Researcher: The target is a DUF952 domain-containing protein from Lysobacter.

Target sequence: MDNLFRVISAAELALATASGLVPRCPSDERSNCVHLNHRIDVETVANLYFTPDEAPVVLEIRRSDIEEGLAFAPPTEGKPFGQVTLARPNILLTSVVAVHPLDVVQFNSLPTFKFAAGA

Starting binder: MEEERERRFRELLERIERALEDPGASLDEIIELARRGVEEASPEQRSYAYALYGALEDFRERAPGASPPSKRYNLRKLQRVFRAFARGERPQ

Computed backbone of the complex, before any changes:
Amino acid sequence: MDNLFRVISAAELALATASGLVPRCPSDERSNCVHLNHRIDVETVANLYFTPDEAPVVLEIRRSDIEEGLAFAPPTEGKPFGQVTLARPNILLTSVVAVHPLDVVQFNSLPTFKFAAGA
Amino acid sequence: MEEERERRFRELLERIERALEDPGASLDEIIELARRGVEEASPEQRSYAYALYGALEDFRERAPGASPPSKRYNLRKLQRVFRAFARGERPQ
């Protein structure tokens, strides 16, 4: 049973630390659920949605804390990664088992995120 | 046909270059360039083009006073992708 992941900005991490809850993103608000990612999609999501200025990090979420309410769907147009949703308003910060860094490397003259952390 | 697609993306790339030289370029202008990329993309490129457009709209909602470095980064990201699209490729 593999844990699930979520990319958040440094500002979102600060909010989570203050409140005890991982903040909802605009996509969560529109869908009224929490979006998560498989490990293999973390790099794609980071590079699609974040900038280096936001200093994003990767949350690893304990699968056993969120098993109820998880749904999985294949990639769709506009979301070229497997879809993982959780039917809850928020994830508790206590369900985060690790906060992983994202490396920033130059690729074709553009700072690009790489996720090197092992499982 | 391939030459026509390259010409259309060349026009978008020229707009990106002008926006990179304009410190007053708005996030709305960047999003419009992304939207035009969806229109110009081939069927094989459209899913990624649409993802970029959607990601920029989400960025605007999350960071409405986007910093100049973040705006410049998003322009350079579009530039890299549109260069690949002009060549008939799919970027990652």
């Amino acid at each position: 049973m593999d844990n699930l992941f979520r990319v958040i900005s440094a500002a979102e991490l600060a909010l989570a630390t203050a409140s005890g809850l991982v903040p909802r993103c605009p996509s969560d608000e529109r869908s009224n659920c929490v979006h998560l990612n498989h490990r293999i999609d973390v790099e794609t999501v980071a590079n699609l949605y974040f900038t280096p200025d936001e200093a994003p990090v990767v949350l690893e979420i304990r699968r056993s804390d969120i098993e109820e309410g998880l749904a999985f769907a294949p990639p769709t147009e506009g979301k070229p990664f497997g879809q993982v949703t959780l039917a809850r308003p928020n994830i508790l910060l206590t369900s985060v088992v690790a906060v992983h860094p994202l490396d920033v490397v130059q690729f074709n003259s553009l700072p690009t995120f790489k996720f090197a952390a092992g499982a | 046909m391939e030459e026509e697609r390259e010409r259309r993306f060349r026009e978008l790339l020229e707009r990106i270059e002008r926006a990179l030289e304009d410190p007053g370029a708005s996030l709305d202008e960047i999003i419009e360039l992304a939207r035009r990329g969806v229109e110009e993309a081939s069927p094989e490129q459209r899913s990624y083009a649409y993802a970029l457009y959607g990601a920029l709209e989400d960025f605007r909602e999350r960071a409405p006073g986007a910093s100049p470095p973040s705006k410049r980064y998003n322009l350079r990201k579009l530039q890299r992708v549109f260069r690949a699209f002009a060549r008939g490729e799919r970027p990652q």

Modeller: All structures and binding outcomes here are computed predictions, not measurements.

Researcher: The first step makes S47A and F59H in binder helix 3. S47 touches target E77 and hydrogen-bonds to the G78 backbone; F59 rests against target E54. Is this variant a stronger binder?

Modeller: Yes, it is predicted to be stronger and becomes the incumbent. A47 still touches target E77, and H59 hydrogen-bonds to E54. A polar ring may suit that carboxylate better, though neither substitution is isolated.

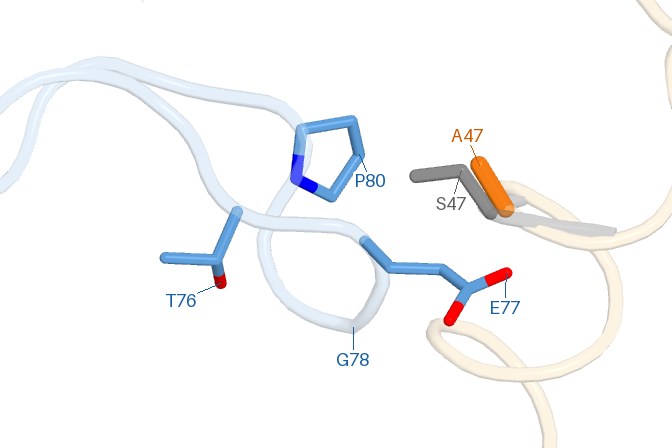
S47A near target E77 and G78, with the old side chain gray, the new one orange and target residues blue. Dashes in these pictures mark polar contacts in a single prediction; a bond that most other predictions lack is treated as absent in the text.

Researcher: Next come R62Y in helix 3 and P69I, S70T and R80H in helix 4. R62 salt-bridges target E54, bonds to the Y49 backbone and touches P26 and F50. P69 meets target D53, S70 bonds to T51, and R80 to the F107 backbone. Which way does binding move?

Modeller: Sharply downward, in the prediction. Y62 turns to target E12 and P26, T70 bonds to D53, and H80 lies against F107, N108 and L110. Losing the salt bridge and backbone bonds plausibly outweighs these contacts.

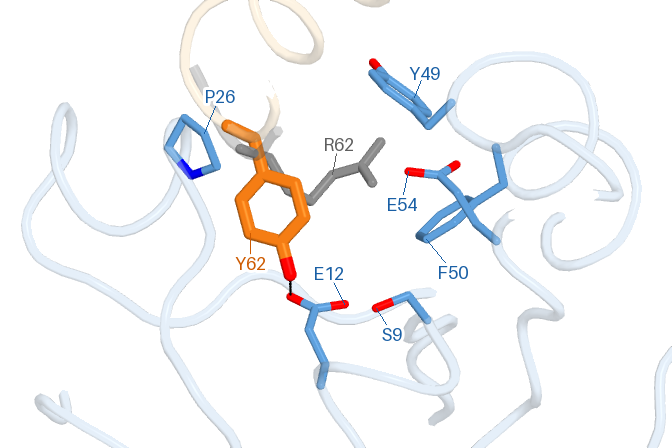
R62Y with target E12, P26, Y49 and E54.

Researcher: Would you expect D58N, R62I and P69V to loosen the hold? Binder D58 salt-bridges target R30 and touches Y49, while R62 pairs with E54 and P69 meets D53.

Modeller: Yes, greatly, and no reliable complex is predicted. Neutral replacements remove two complementary charges, a likely cause.

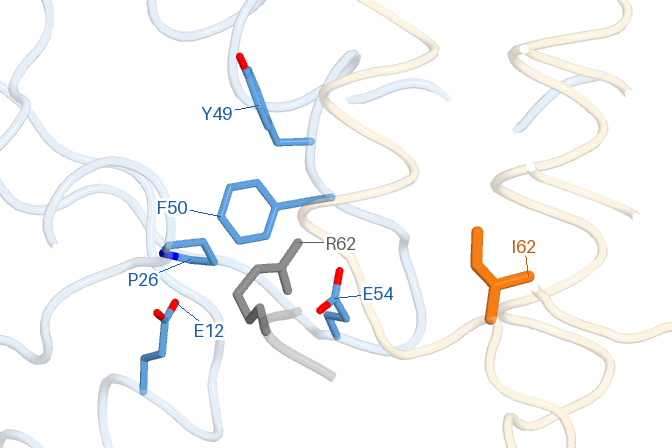
R62I overlaid on the earlier pose, near target P26, Y49 and E54.

Researcher: Take Y48W, D58E, Y73N and R76K. Y48 touches target L48, and D58 pairs with R30. In helix 4, Y73 spans target T51, P52, L110 and P111, and R76 bonds to the S109 backbone. Is this stronger?

Modeller: No, it is predicted to be far weaker. W48 meets target P80, E58 trades R30 for the S27 backbone, N73 keeps only T51 and P52, and K76 grazes S109 and L110. The lost salt bridge and thinner helix 4 contacts may both matter.

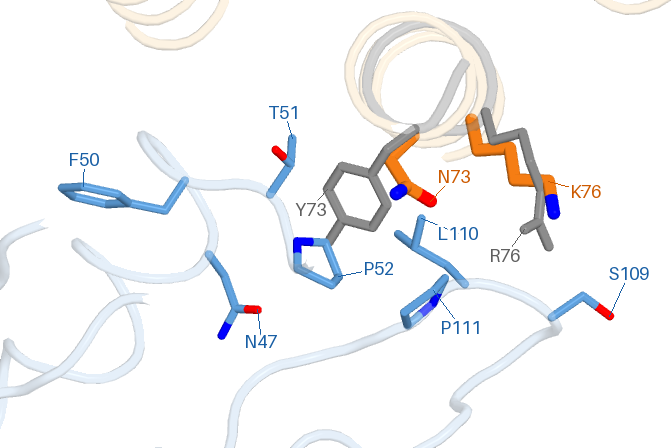
Y73N and R76K with target T51, P52, S109 and L110.

Researcher: Binder K77 bonds to the backbone of target N47 and L48 and touches L110; Q79 has no lasting contact. What direction does binding take with K77R and Q79A?

Modeller: Steeply downward in the model, with no dependable pose. The contacts don't explain it, since arginine keeps the charge.

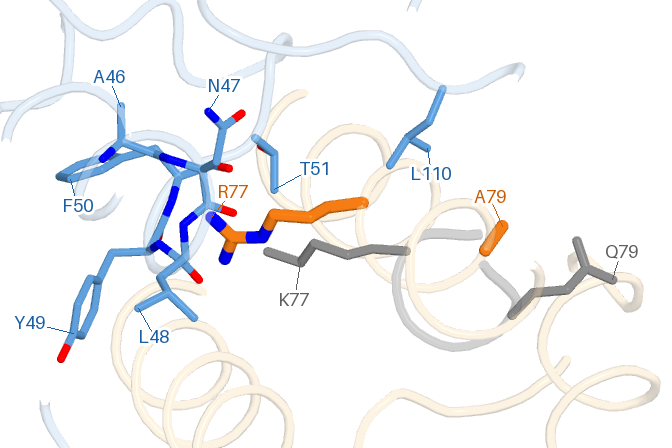
K77R and Q79A overlaid on the earlier pose, near target N47, L48 and L110.

Researcher: Would P69R and R76F loosen the hold? P69 meets target D53; R76 bonds to the S109 backbone and touches L110.

Modeller: Yes, it is predicted to loosen. R69 gains a salt bridge to target D53, and F76 still touches L110. Phenylalanine's ring cannot bond to the backbone, which may cost more than the bridge adds.

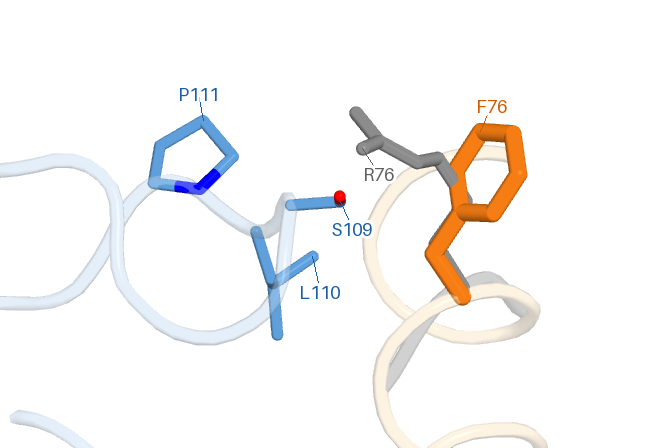
R76F with target S109, L110 and P111.

Researcher: Now A47E, Y50H, Y73F and R80Y. A47 touches target E77, and Y50 touches E77 and G78. Y73 and R80 bond to the target backbone at P111 and F107. Does this bind more strongly?

Modeller: No, the model makes it weaker. H50 and F73 retain their packing, E47 leaves target E77, and Y80 shifts to N108. Charge repulsion at 47 or the missing tyrosine hydroxyl at 73 could be responsible.

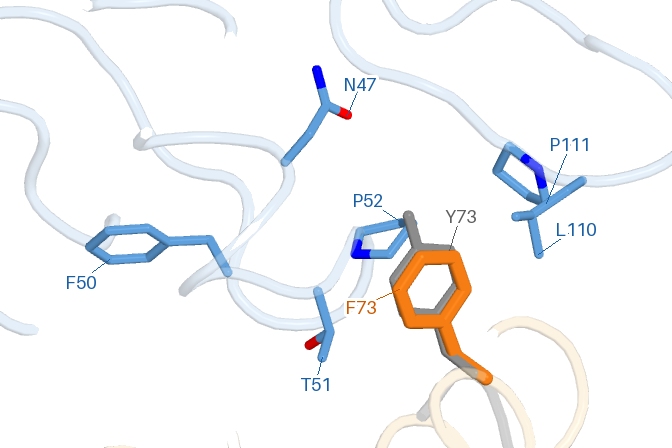
Y73F with target T51, P52, L110 and P111.

Researcher: A51 nestles against target L48, G78 and P80. R62, R76 and R80 all bond to target backbone. Where does binding go with A51W, R62L, R76T and R80L?

Modeller: Far downward, with no trustworthy complex predicted. Tryptophan probably crowds alanine's niche, but three arginines disappear too.

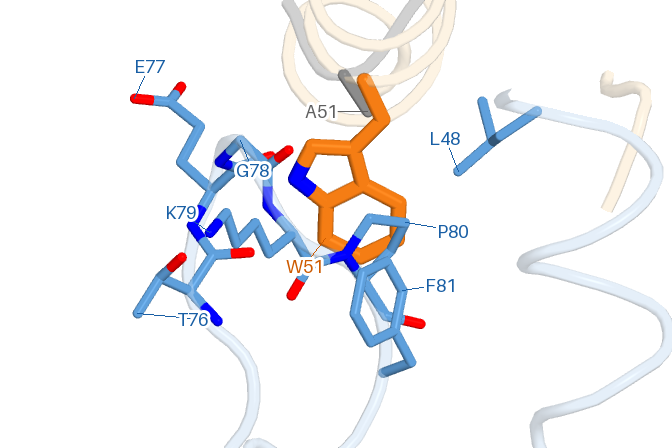
A51W overlaid on the earlier pose, near target L48, G78 and P80.

Researcher: Do you expect D58E, R62Y and R76E to loosen the hold? The original residues bond to target R30, E54 and S109, respectively.

Modeller: Yes, severely; the prediction finds no convincing pose. Tyrosine cannot replace the salt bridge, and glutamate at 76 cannot donate a hydrogen bond to the backbone, so losses may accumulate.

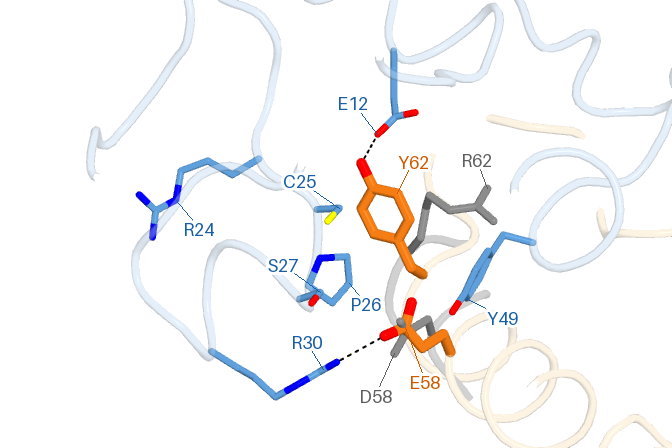
R62Y and D58E with target E12, P26, R30 and Y49.

Researcher: Consider Y73M, K77E and R80A. All three original residues touch target L110 and bond to target backbone. Is the variant stronger?

Modeller: No, it is predicted to be much weaker, and its placement is uncertain. None of the replacements can donate a side-chain hydrogen bond, which probably unmoors helix 4.

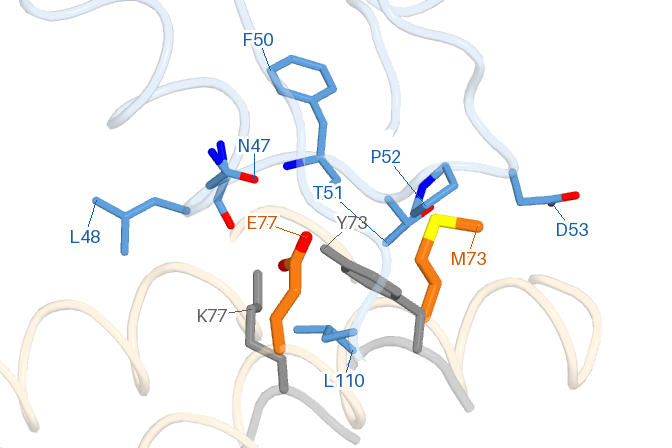
Y73M and K77E overlaid on the earlier pose, near target N47, L48, T51 and L110.

Researcher: How does binding shift with A47E, A51M and R62S? The alanines sit against the target's E77–P80 loop, and R62 pairs with E54.

Modeller: Strongly downward in the prediction, without a credible pose. Added bulk by the loop could hurt, and serine is probably too short to replace arginine.

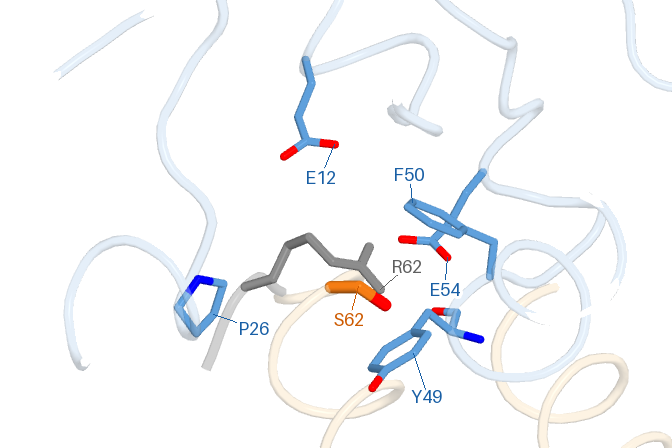
R62S overlaid on the earlier pose, near target P26, Y49 and E54.

Researcher: Would D58G, E61R and R80Q loosen the hold? D58 and E61 both salt-bridge target R30, while R80 bonds to the F107 backbone.

Modeller: Yes, a large loss is predicted. G58 loses steady contact, R61 brings positive charge close to target R30, and Q80 merely rests on F107 and L110. Replacing attraction with repulsion at R30 is a likely explanation.

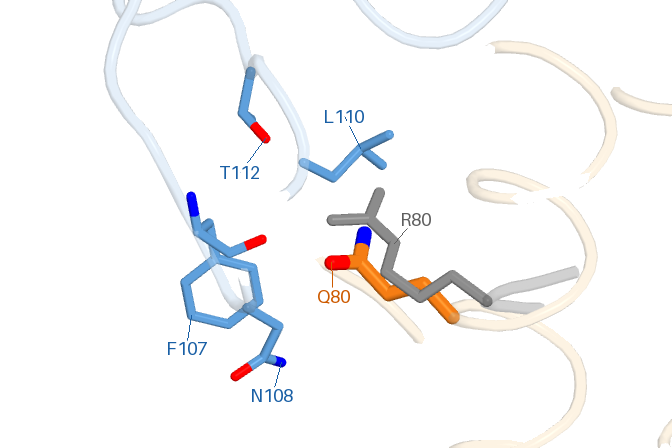
R80Q with target F107, N108 and L110.

Researcher: This step combines Y48W, N74M and K77R. Y48 touches target L48, N74 grazes T51, and K77 bonds to the N47 and L48 backbone. Is it stronger?

Modeller: Yes, it is predicted to be stronger and becomes the incumbent. W48 reaches target P80, M74 lies against T51, and R77 adds a bond to the F50 backbone. Fuller packing and arginine's extra donors may help. Y48W and K77R each appeared in a weaker variant, so their companions evidently matter.

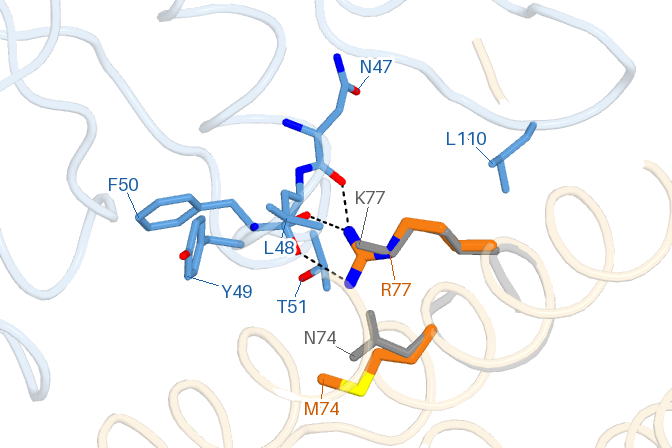
K77R and N74M with target N47, L48, F50 and T51.

Researcher: Neither G54 in binder helix 3 nor A66 in the following loop has a steady target contact. Which way does binding go with G54D and A66L?

Modeller: Downward, as modelled. D54 bonds to target Y49 and salt-bridges K79, L66 finds no lasting partner, and binder P69 loses target D53. The contacts don't clearly explain the decline.

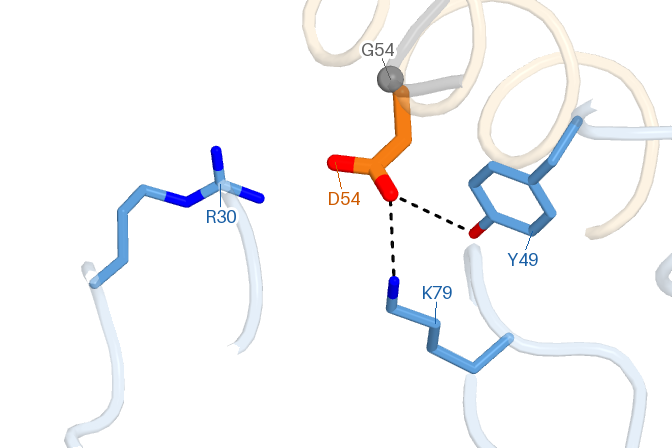
G54D with target R30, Y49 and K79.

Researcher: Would Y50F, A55R, D58E and R77Y loosen the hold? Y50 touches target E77 and G78, A55 touches L48 and Y49, D58 pairs with R30, and R77 bonds to the backbone around N47.

Modeller: Yes, greatly, and no secure pose is predicted. Arginine may crowd position 55, and tyrosine is unlikely to reproduce R77's several bonds.

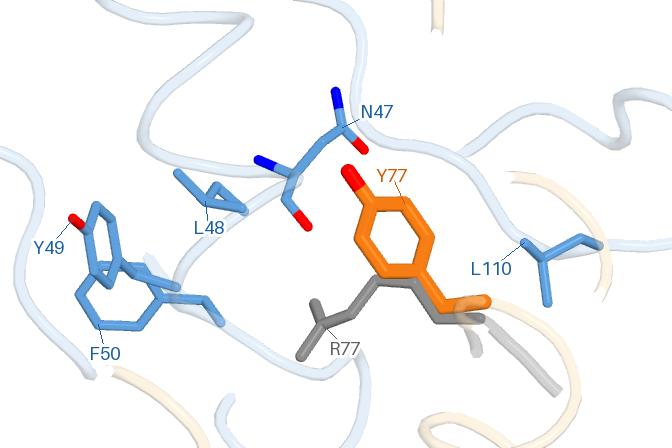
R77Y with target N47, L48, F50 and L110.

Researcher: Then E40V, E61L, R80N and V81K. E40, in helix 2, and V81 lack steady target contacts. E61 touches target P26 and salt-bridges R30; R80 bonds to the F107 backbone and touches L110. Is this stronger?

Modeller: Yes, it is predicted to be stronger and becomes the incumbent. L61 rests on target P26, N80 bonds to the N108 backbone, and V40 and K81 remain without steady partners. Leucine may suit proline's nonpolar ring while binder D58 still serves R30, but no substitution is isolated.

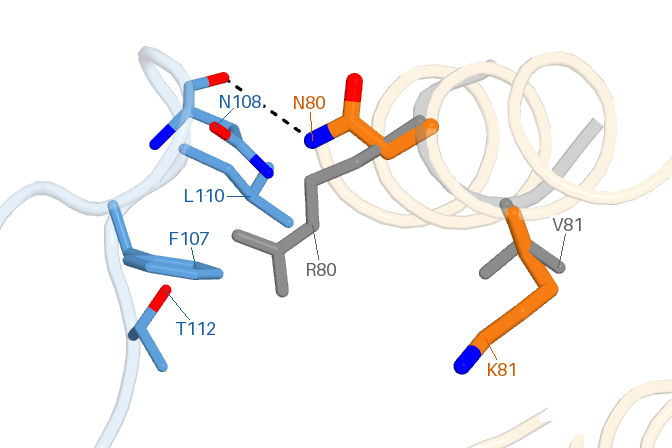
R80N and V81K with target F107, N108 and L110.

Researcher: Which design is best overall?

Modeller: This incumbent, with a confidently modelled interface and far better predicted binding than the start. It carries E40V, S47A, Y48W, F59H, E61L, N74M, K77R, R80N and V81K.

Final sequence: MEEERERRFRELLERIERALEDPGASLDEIIELARRGVEVASPEQRAWAYALYGALEDHRLRAPGASPPSKRYMLRRLQNKFRAFARGERPQ

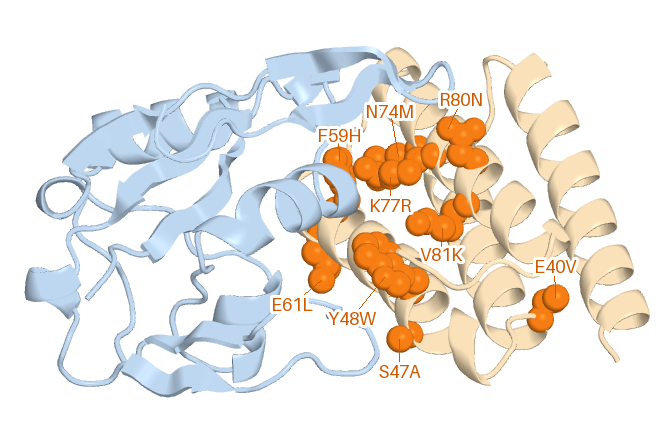
The final complex, with the target pale blue, the binder pale orange and changed side chains as orange spheres.

Researcher: What does this target want from a binder?

Modeller: On helix 3, the predictions favor D58 facing target R30 and R62 facing E54. Every variant replacing either fares far worse, although always with other substitutions. They also favor small residues at binder 47, 51 and 55, aromatics at 48 and 50, histidine at 59, and leucine at 61 against target P26.

On helix 4, they favor Y73 across target T51, P52, L110 and P111, methionine at 74, and side chains that hydrogen-bond to target backbone: arginine at 76 and 77, and asparagine or arginine at 80.

They disfavor bulk at binder 51, positive charge beside target R30, acid beside target E77, and stripping helix 4 of its donors. A new salt bridge does not guarantee better predicted binding.